# Tuning a minibinder against a Campylobacter Panacea domain protein

The target is an antitoxin SocA-like Panacea domain-containing protein from Campylobacter.

Target sequence: MLTLIHTFQDKDPDKDFPPELVTRLKLLKLLYYVQGYHLAMFKQEVFKEEIQAWKHGPVVKEVYDWVKNKEDKDLNKELLSNKDLNSLNLHDQQLELITDVLKLYNKYSAYGLRDKTHKEEPWLLTYEEGKNNIITKESLTTFFTPLISR

Starting binder: MGKFEKLLEKIAEEEKKREEKYEKVIAKIRGEFAKEHPEYRKPLLRVAALYANGRPELAYRILEYAEEASENEAVKRALKELREELKKEEKQ

Folding the sequences together gives this model.
């Protein structure tokens, strides 16, 4: 996962905010979309960590905790040092989906993705101010499956 | 081009249609009502999102709760009119 995100590390166009905060926000949103589409397509999670509904959108708490205390250059160094996606033990179809999802959603700014998640049912129907309610895999599957179904 | 790119681009086109529907609802509530009653901004944004996403029943429940909770008769009437407009425009 982190190795894949290294491939799509971008320069955020929202330059009014601290770059390290913006990069971390975007990472958390991209993980939400990857998990959602992967559940919809393969009926299986890509990662076991839970996603929580926070004020600024969906958050994987374990990833947030990992990134929050790192300086940008240290975070970028760790992300750049990771191995390619094959080290994640993913099948070719899983890798292709994840790559294509990231290509699509990487075009949004971090705050653009946050605003987009605020309009989507998984966050919208789970979020409560002052709480860290879990966005369930069922909620993600219910929202994302119709998007890919024809 | 990736294996899923055409599917995801089609999904993005459908997202544009939902965004247009969302903006139409926002336009109905952006007028003087939203400026005079900023406490309804968040509930009305939720109404617009749910309606645009094909969950009009949830959008209507939010409006009904807000109508019942308001002590201002002009606000009650405006929220009821919005709900009735959305029901009228809802197409199968």
């Amino acid at each position: 996962m982190l190795t894949l995100i290294h491939t799509f590390q971008d320069k955020d166009p929202d330059k009014d905010f601290p770059p390290e905060l913006v990069t971390r926000l975007k990472l958390l949103k991209l993980l939400y979309y990857v998990q959602g589409y992967h559940l919809a397509m393969f009926k299986q999670e890509v990662f076991k960590e839970e996603i929580q509904a926070w004020k600024h959108g969906p958050v994987v708490k374990e990833v947030y905790d990992w990134v929050k205390n790192k300086e940008d250059k240290d975070l970028n160094k760790e992300l750049l040092s990771n191995k390619d996606l094959n080290s994640l033990n993913l099948h070719d179809q899983q890798l292709e989906l994840i790559t294509d999802v990231l290509k699509l959603y990487n075009k949004y700014s971090a705050y653009g993705l946050r605003d987009k998640t605020h309009k989507e049912e998984p966050w919208l129907l789970t979020y409560e101010e002052g709480k860290n309610n879990i966005i369930t895999k069922e909620s993600l599957t219910t929202f994302f499956t119709p998007l890919i179904s024809r | 081009m990736g294996k899923f790119e055409k599917l995801l681009e089609k999904i993005a086109e459908e997202e544009k249609k939902r965004e247009e529907k969302y903006e139409k609802v926002i336009a109905k509530i952006r007028g003087e009502f939203a400026k005079e009653h900023p406490e309804y901004r968040k509930p009305l944004l939720r109404v617009a999102a749910l309606y645009a996403n094909g969950r009009p029943e949830l959008a209507y429940r939010i409006l009904e709760y807000a109508e019942e909770a308001s002590e201002n008769e002009a606000v009650k009437r405006a929220l009821k009119e919005l709900r009735e407009e959305l029901k009228k425009e809802e197409k199968q």

Every structure and outcome here is a computed prediction, with no experimental confirmation.

## Helix 1 and the N-terminal loop

What is the expected affinity change for A12I, in the binder's helix 1?

Result: A large predicted decrease. A12 only grazes target L104, and the mutant has no reliable docked structure. Branched isoleucine may need more room than this spot offers.

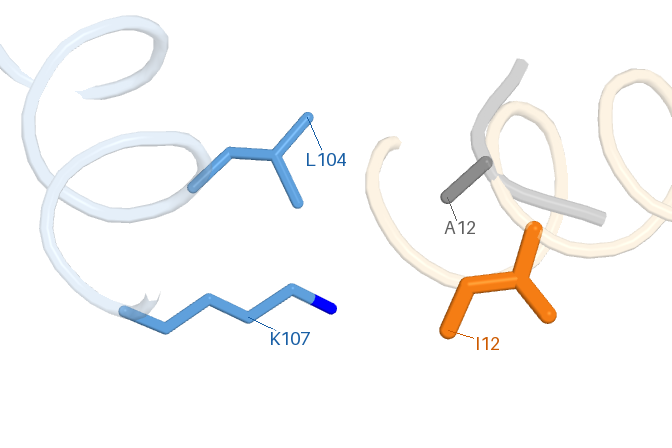
A12I beside target L104 and K107, with the old side chain gray, the new one orange and target residues blue. Here and below, any dashes link polar atoms that lie close in one sampled model; only those that persist from model to model count as bonds in the text.

True or false: I11F, also in helix 1, would cost the binder some binding.

Result: True; much of the predicted binding is lost. I11 rests against target Y37, L147 and I148. The mutant cannot be placed with confidence, perhaps because a rigid ring overfills this hydrophobic patch.

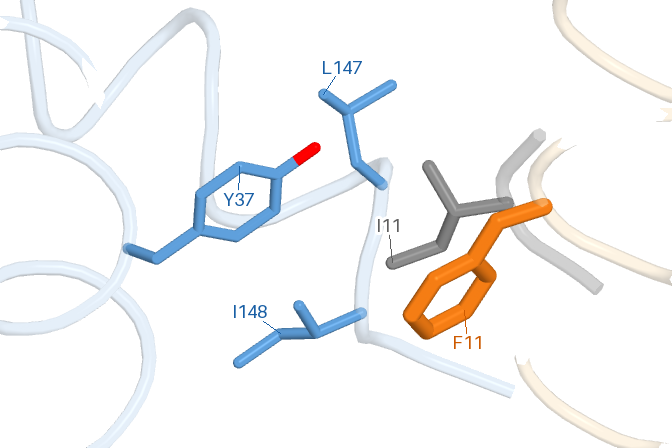
I11F with target Y37, L147 and I148.

Would a mutant with F4N in the N-terminal loop and L58Q in helix 4 lose grip?

Result: Yes, its modelled grip loosens greatly. F4 lies against target M41, E96, L97 and D100, while L58 just brushes target L125. No dependable complex emerges. Losing the ring is a plausible cause, but either polar replacement could be responsible.

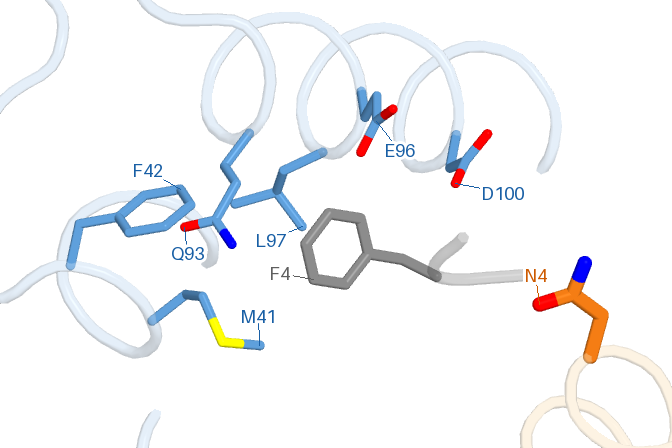
F4N near target M41, E96, L97 and D100.

Can I order E15K, in helix 1, without worrying about losing binding?

Result: No, predicted binding drops sharply. E15 hydrogen-bonds to target Y105 and forms a salt bridge with target K116, though it also sits near acidic target E120. The mutant's placement is uncertain. Lysine may be repelled by target K116 and K119.

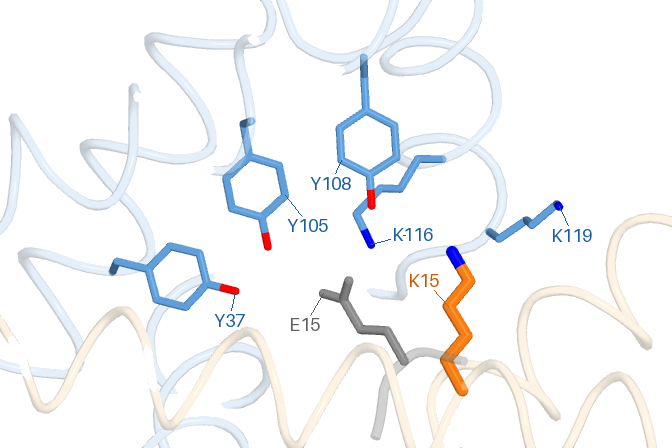
E15K with target Y105, K116 and K119.

Does pairing K10Q with Y22Q, both in helix 1, impair binding?

Result: Yes, severely, by prediction. K10 hardly reaches target R150, whereas Y22 leans on target K119. The mutant finds no convincing fit. Glutamine may cover that lysine's hydrocarbon stem less well than a ring, but the mutations are not tested separately.

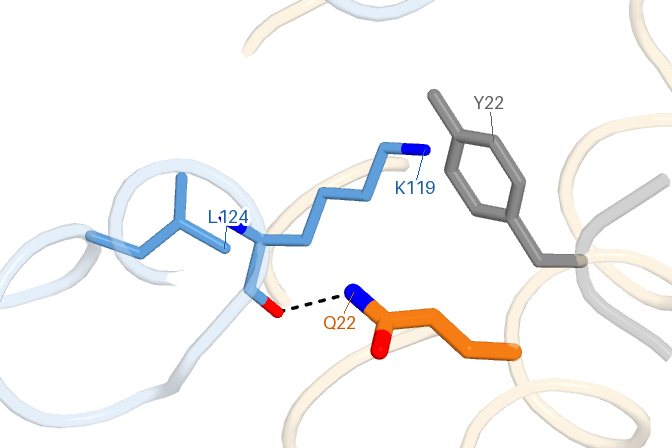
Y22Q with target K119 and L124.

## Along helices 1 and 3

How is affinity expected to change with A12F plus L50R, the latter in helix 3?

Result: A large computed decrease, with no trustworthy binding position. A12F adds bulk beside target L104, and L50R puts a charge where leucine meets target L124. Either could do the damage.

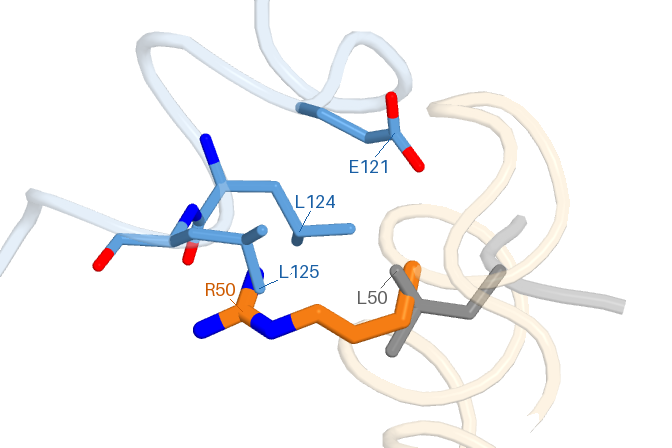
L50R near target E121, L124 and L125.

True or false: R18K, in helix 1, would sacrifice some binding.

Result: True; the predicted loss is large, and the mutant does not dock reliably. R18 makes only glancing contact with target L147, and lysine keeps its charge, so the contacts do not explain this.

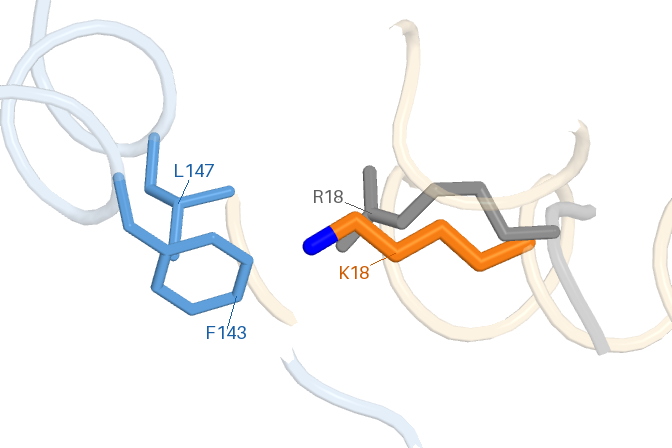
R18K with target F143 and L147.

If R46M were made in helix 3, would the binder lose grip?

Result: No, its predicted grip tightens. Both side chains touch target L124, but uncharged methionine probably suits a leucine neighbor better. Binder A12 also settles against target L104, while binder R55 stops packing against target E121. R46M enters the parent sequence.

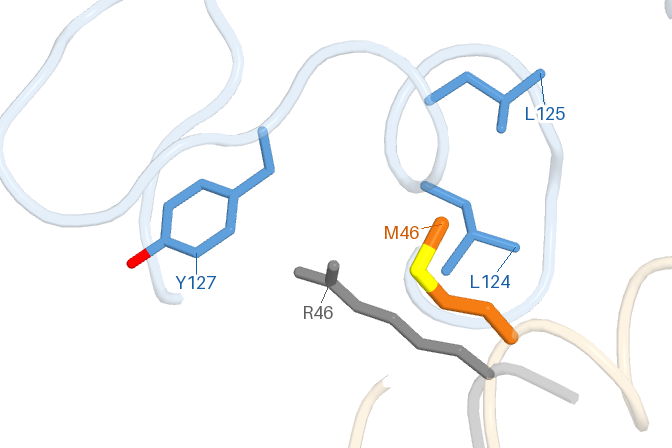
R46M with target L124, L125 and Y127.

Is E19F, in helix 1, safe to order without losing binding?

Result: No, modelled binding drops. The ring lies against target K119 but gives up glutamate's salt bridge to it, apparently a poor trade. Binder L8 and A12 also lose contact with target L104.

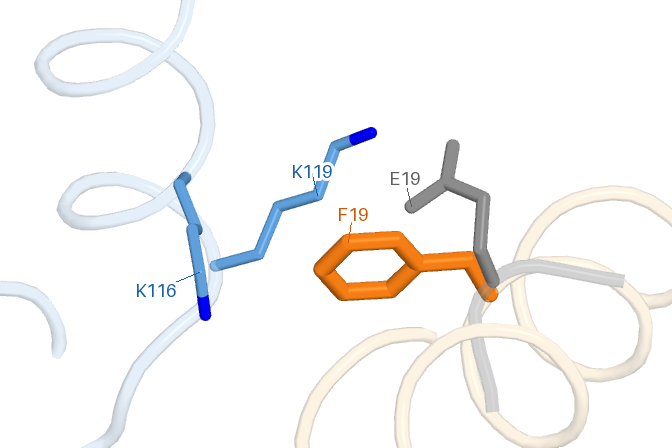
E19F with target K116 and K119.

Does combining L8M and E23Q, both in helix 1, impair binding?

Result: No, predicted binding improves. M8 keeps leucine's contacts with target D100, V101 and L104 but loses target Y37. E23 skims target K119, while Q23 has no consistent partner. Binder K10 and E15 gain packing against target R150 and Y105, respectively, as binder I11 leaves target I148 and binder A12 leaves target L104. Flexible methionine may let the helix resettle, though neither mutation can be credited alone. Both join the parent sequence.

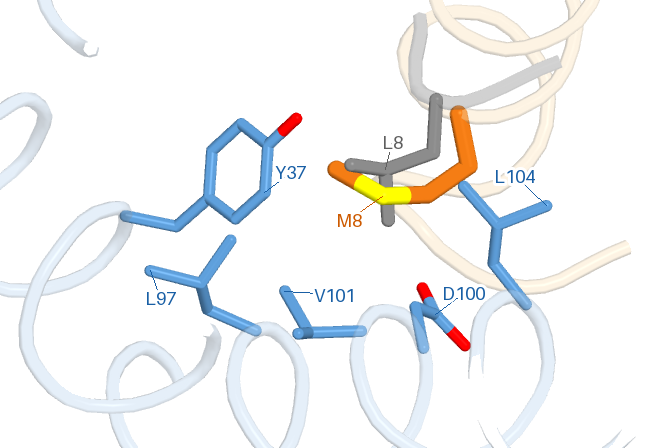
L8M with target Y37, D100, V101 and L104.

## The rim and the contacts with target K119

What affinity change should we expect from K42H, in helix 3?

Result: A predicted decrease. Neither lysine nor histidine holds a lasting contact with the target, so the interface offers no clear explanation.

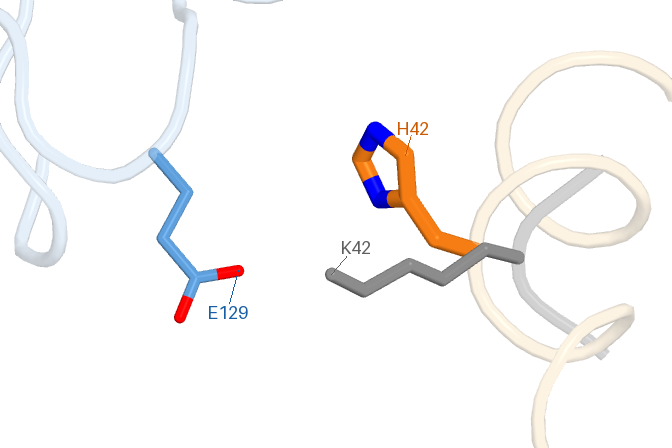
K42H with target E129.

True or false: F4Y in the loop and K10E in helix 1 would together cost binding.

Result: True; computed binding falls steeply, and no reliable complex forms. F4Y adds a hydroxyl to the ring beside target M41 and L97, while K10E reverses the charge beside target R150. Glutamate might seem a good partner for arginine, but this pair does not show which mutation hurts.

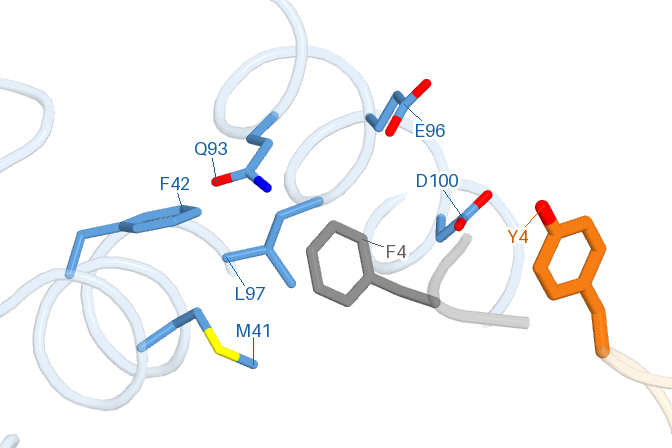
F4Y near target M41, E96, L97 and D100.

Would E19F loosen the grip of the current parent sequence, which now carries L8M and E23Q?

Result: Yes, and the predicted loss is large this time. The salt bridge to target K119 is again removed, and the mutant cannot be confidently docked. Two parents now suggest that this lysine prefers an acid to a ring at binder position 19.

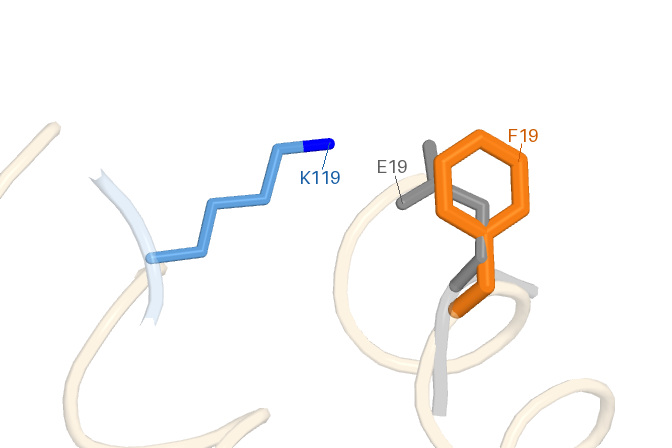
E19F beside target K119.

Can I order A49Y, in helix 3, with no fear for binding?

Result: No, predicted binding drops heavily. Tyrosine keeps alanine's contact with target K119 and reaches target L124, and binder M8 gains target Y37. But binder L50 loses target L124, binder N53 loses its hydrogen bond to the target K119 backbone, and binder R55 loses its salt bridge to target E121. The ring seems to wedge its neighbors away.

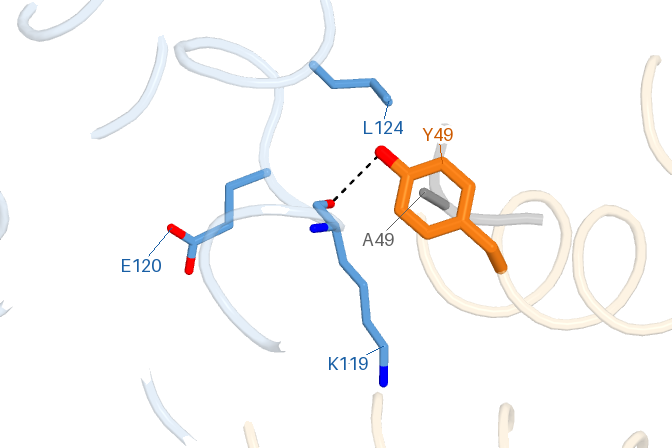
A49Y with target K119, E120 and L124.

## Packing beside target Y37, K119 and Y105

Does I11A, in helix 1, impair binding?

Result: No, it improves modelled binding. Alanine still touches target Y37 and L147. Binder M8, A12 and E14 gain contact with target Y37, L104 and L147, respectively, although binder L7 leaves target I148 and binder R55 loses its salt bridge. Taken with I11F, this suggests that a small side chain lets the helix sit closer. I11A is added to the parent sequence.

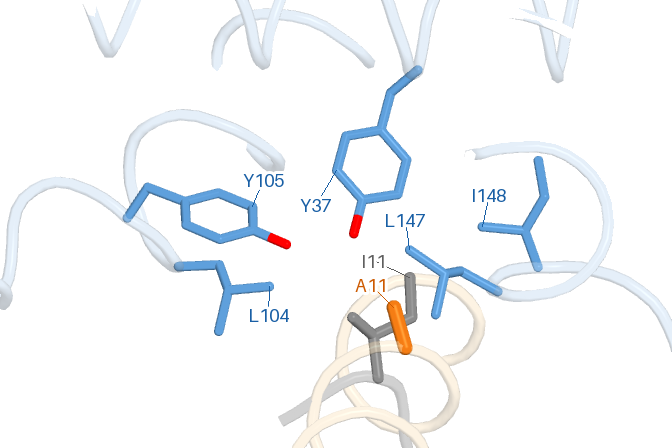
I11A with target Y37, L104 and L147.

What is the expected affinity change for K42V with A49I, both in helix 3?

Result: A large predicted decrease, with no credible docking. K42 has no regular target partner, while A49 sits against target K119. Crowding by isoleucine would echo A49Y, but K42H also hurts, so either position could contribute.

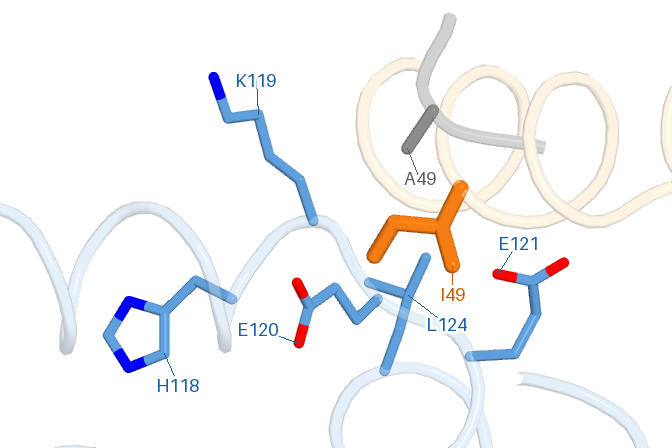
A49I near target K119, E120 and L124.

True or false: F4Y in the loop with E15M in helix 1 would cost some binding.

Result: False; predicted binding is about the same, and the parent sequence is kept. Y4 preserves phenylalanine's contacts, including the backbone hydrogen bond to target D100. M15 trades glutamate's polar bonds for packing against target L104 and Y105, and removes a negative charge near target E120. Binder R55 regains its salt bridge, while binder A12 loses target L104. Gains and losses may cancel. Tyrosine's acceptance here casts suspicion on K10E in the earlier pair, although the parents differ.

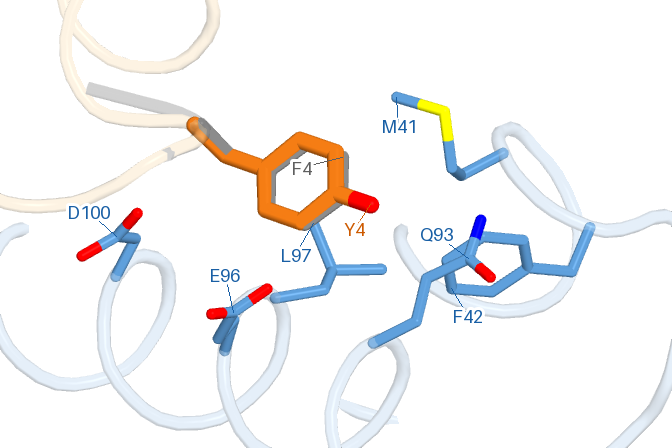
F4Y with target M41, E96, L97 and D100.

## What this target wants from a binder

The best design carries L8M, I11A, E23Q and R46M. Its interface is confidently modelled, and its predicted binding is far better than that of the starting binder.

Final binder: MGKFEKLMEKAAEEEKKREEKYQKVIAKIRGEFAKEHPEYRKPLLMVAALYANGRPELAYRILEYAEEASENEAVKRALKELREELKKEEKQ

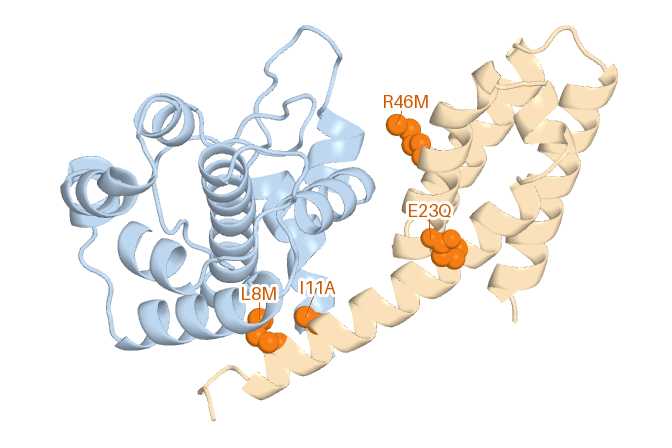
The final complex, with the target pale blue, the binder pale orange and side chains that differ from the start as orange spheres.

At the binder's N-terminal end, the predictions favor an aromatic ring at position 4 against target M41 and L97, with nearby backbone hydrogen bonds to target D100. Methionine at 8, introduced alongside Q23, fits against target Y37, V101 and L104. Alanine is favored at 11 and 12, where the helix passes target Y37, L147 and L104.

Around target K119, they favor keeping the binder's acidic E19, aromatic Y22, small A49 and hydrogen-bonding N53. Position 15 accepts glutamate or, alongside Y4, methionine. Beside target L124, uncharged hydrophobic side chains such as binder M46 and L50 fare best.

The predictions argue against bulk at binder positions 11, 12 and 49, lysine at 15 and phenylalanine at 19. They also favor leaving binder K10, R18 and K42 alone, for reasons the contacts do not make clear.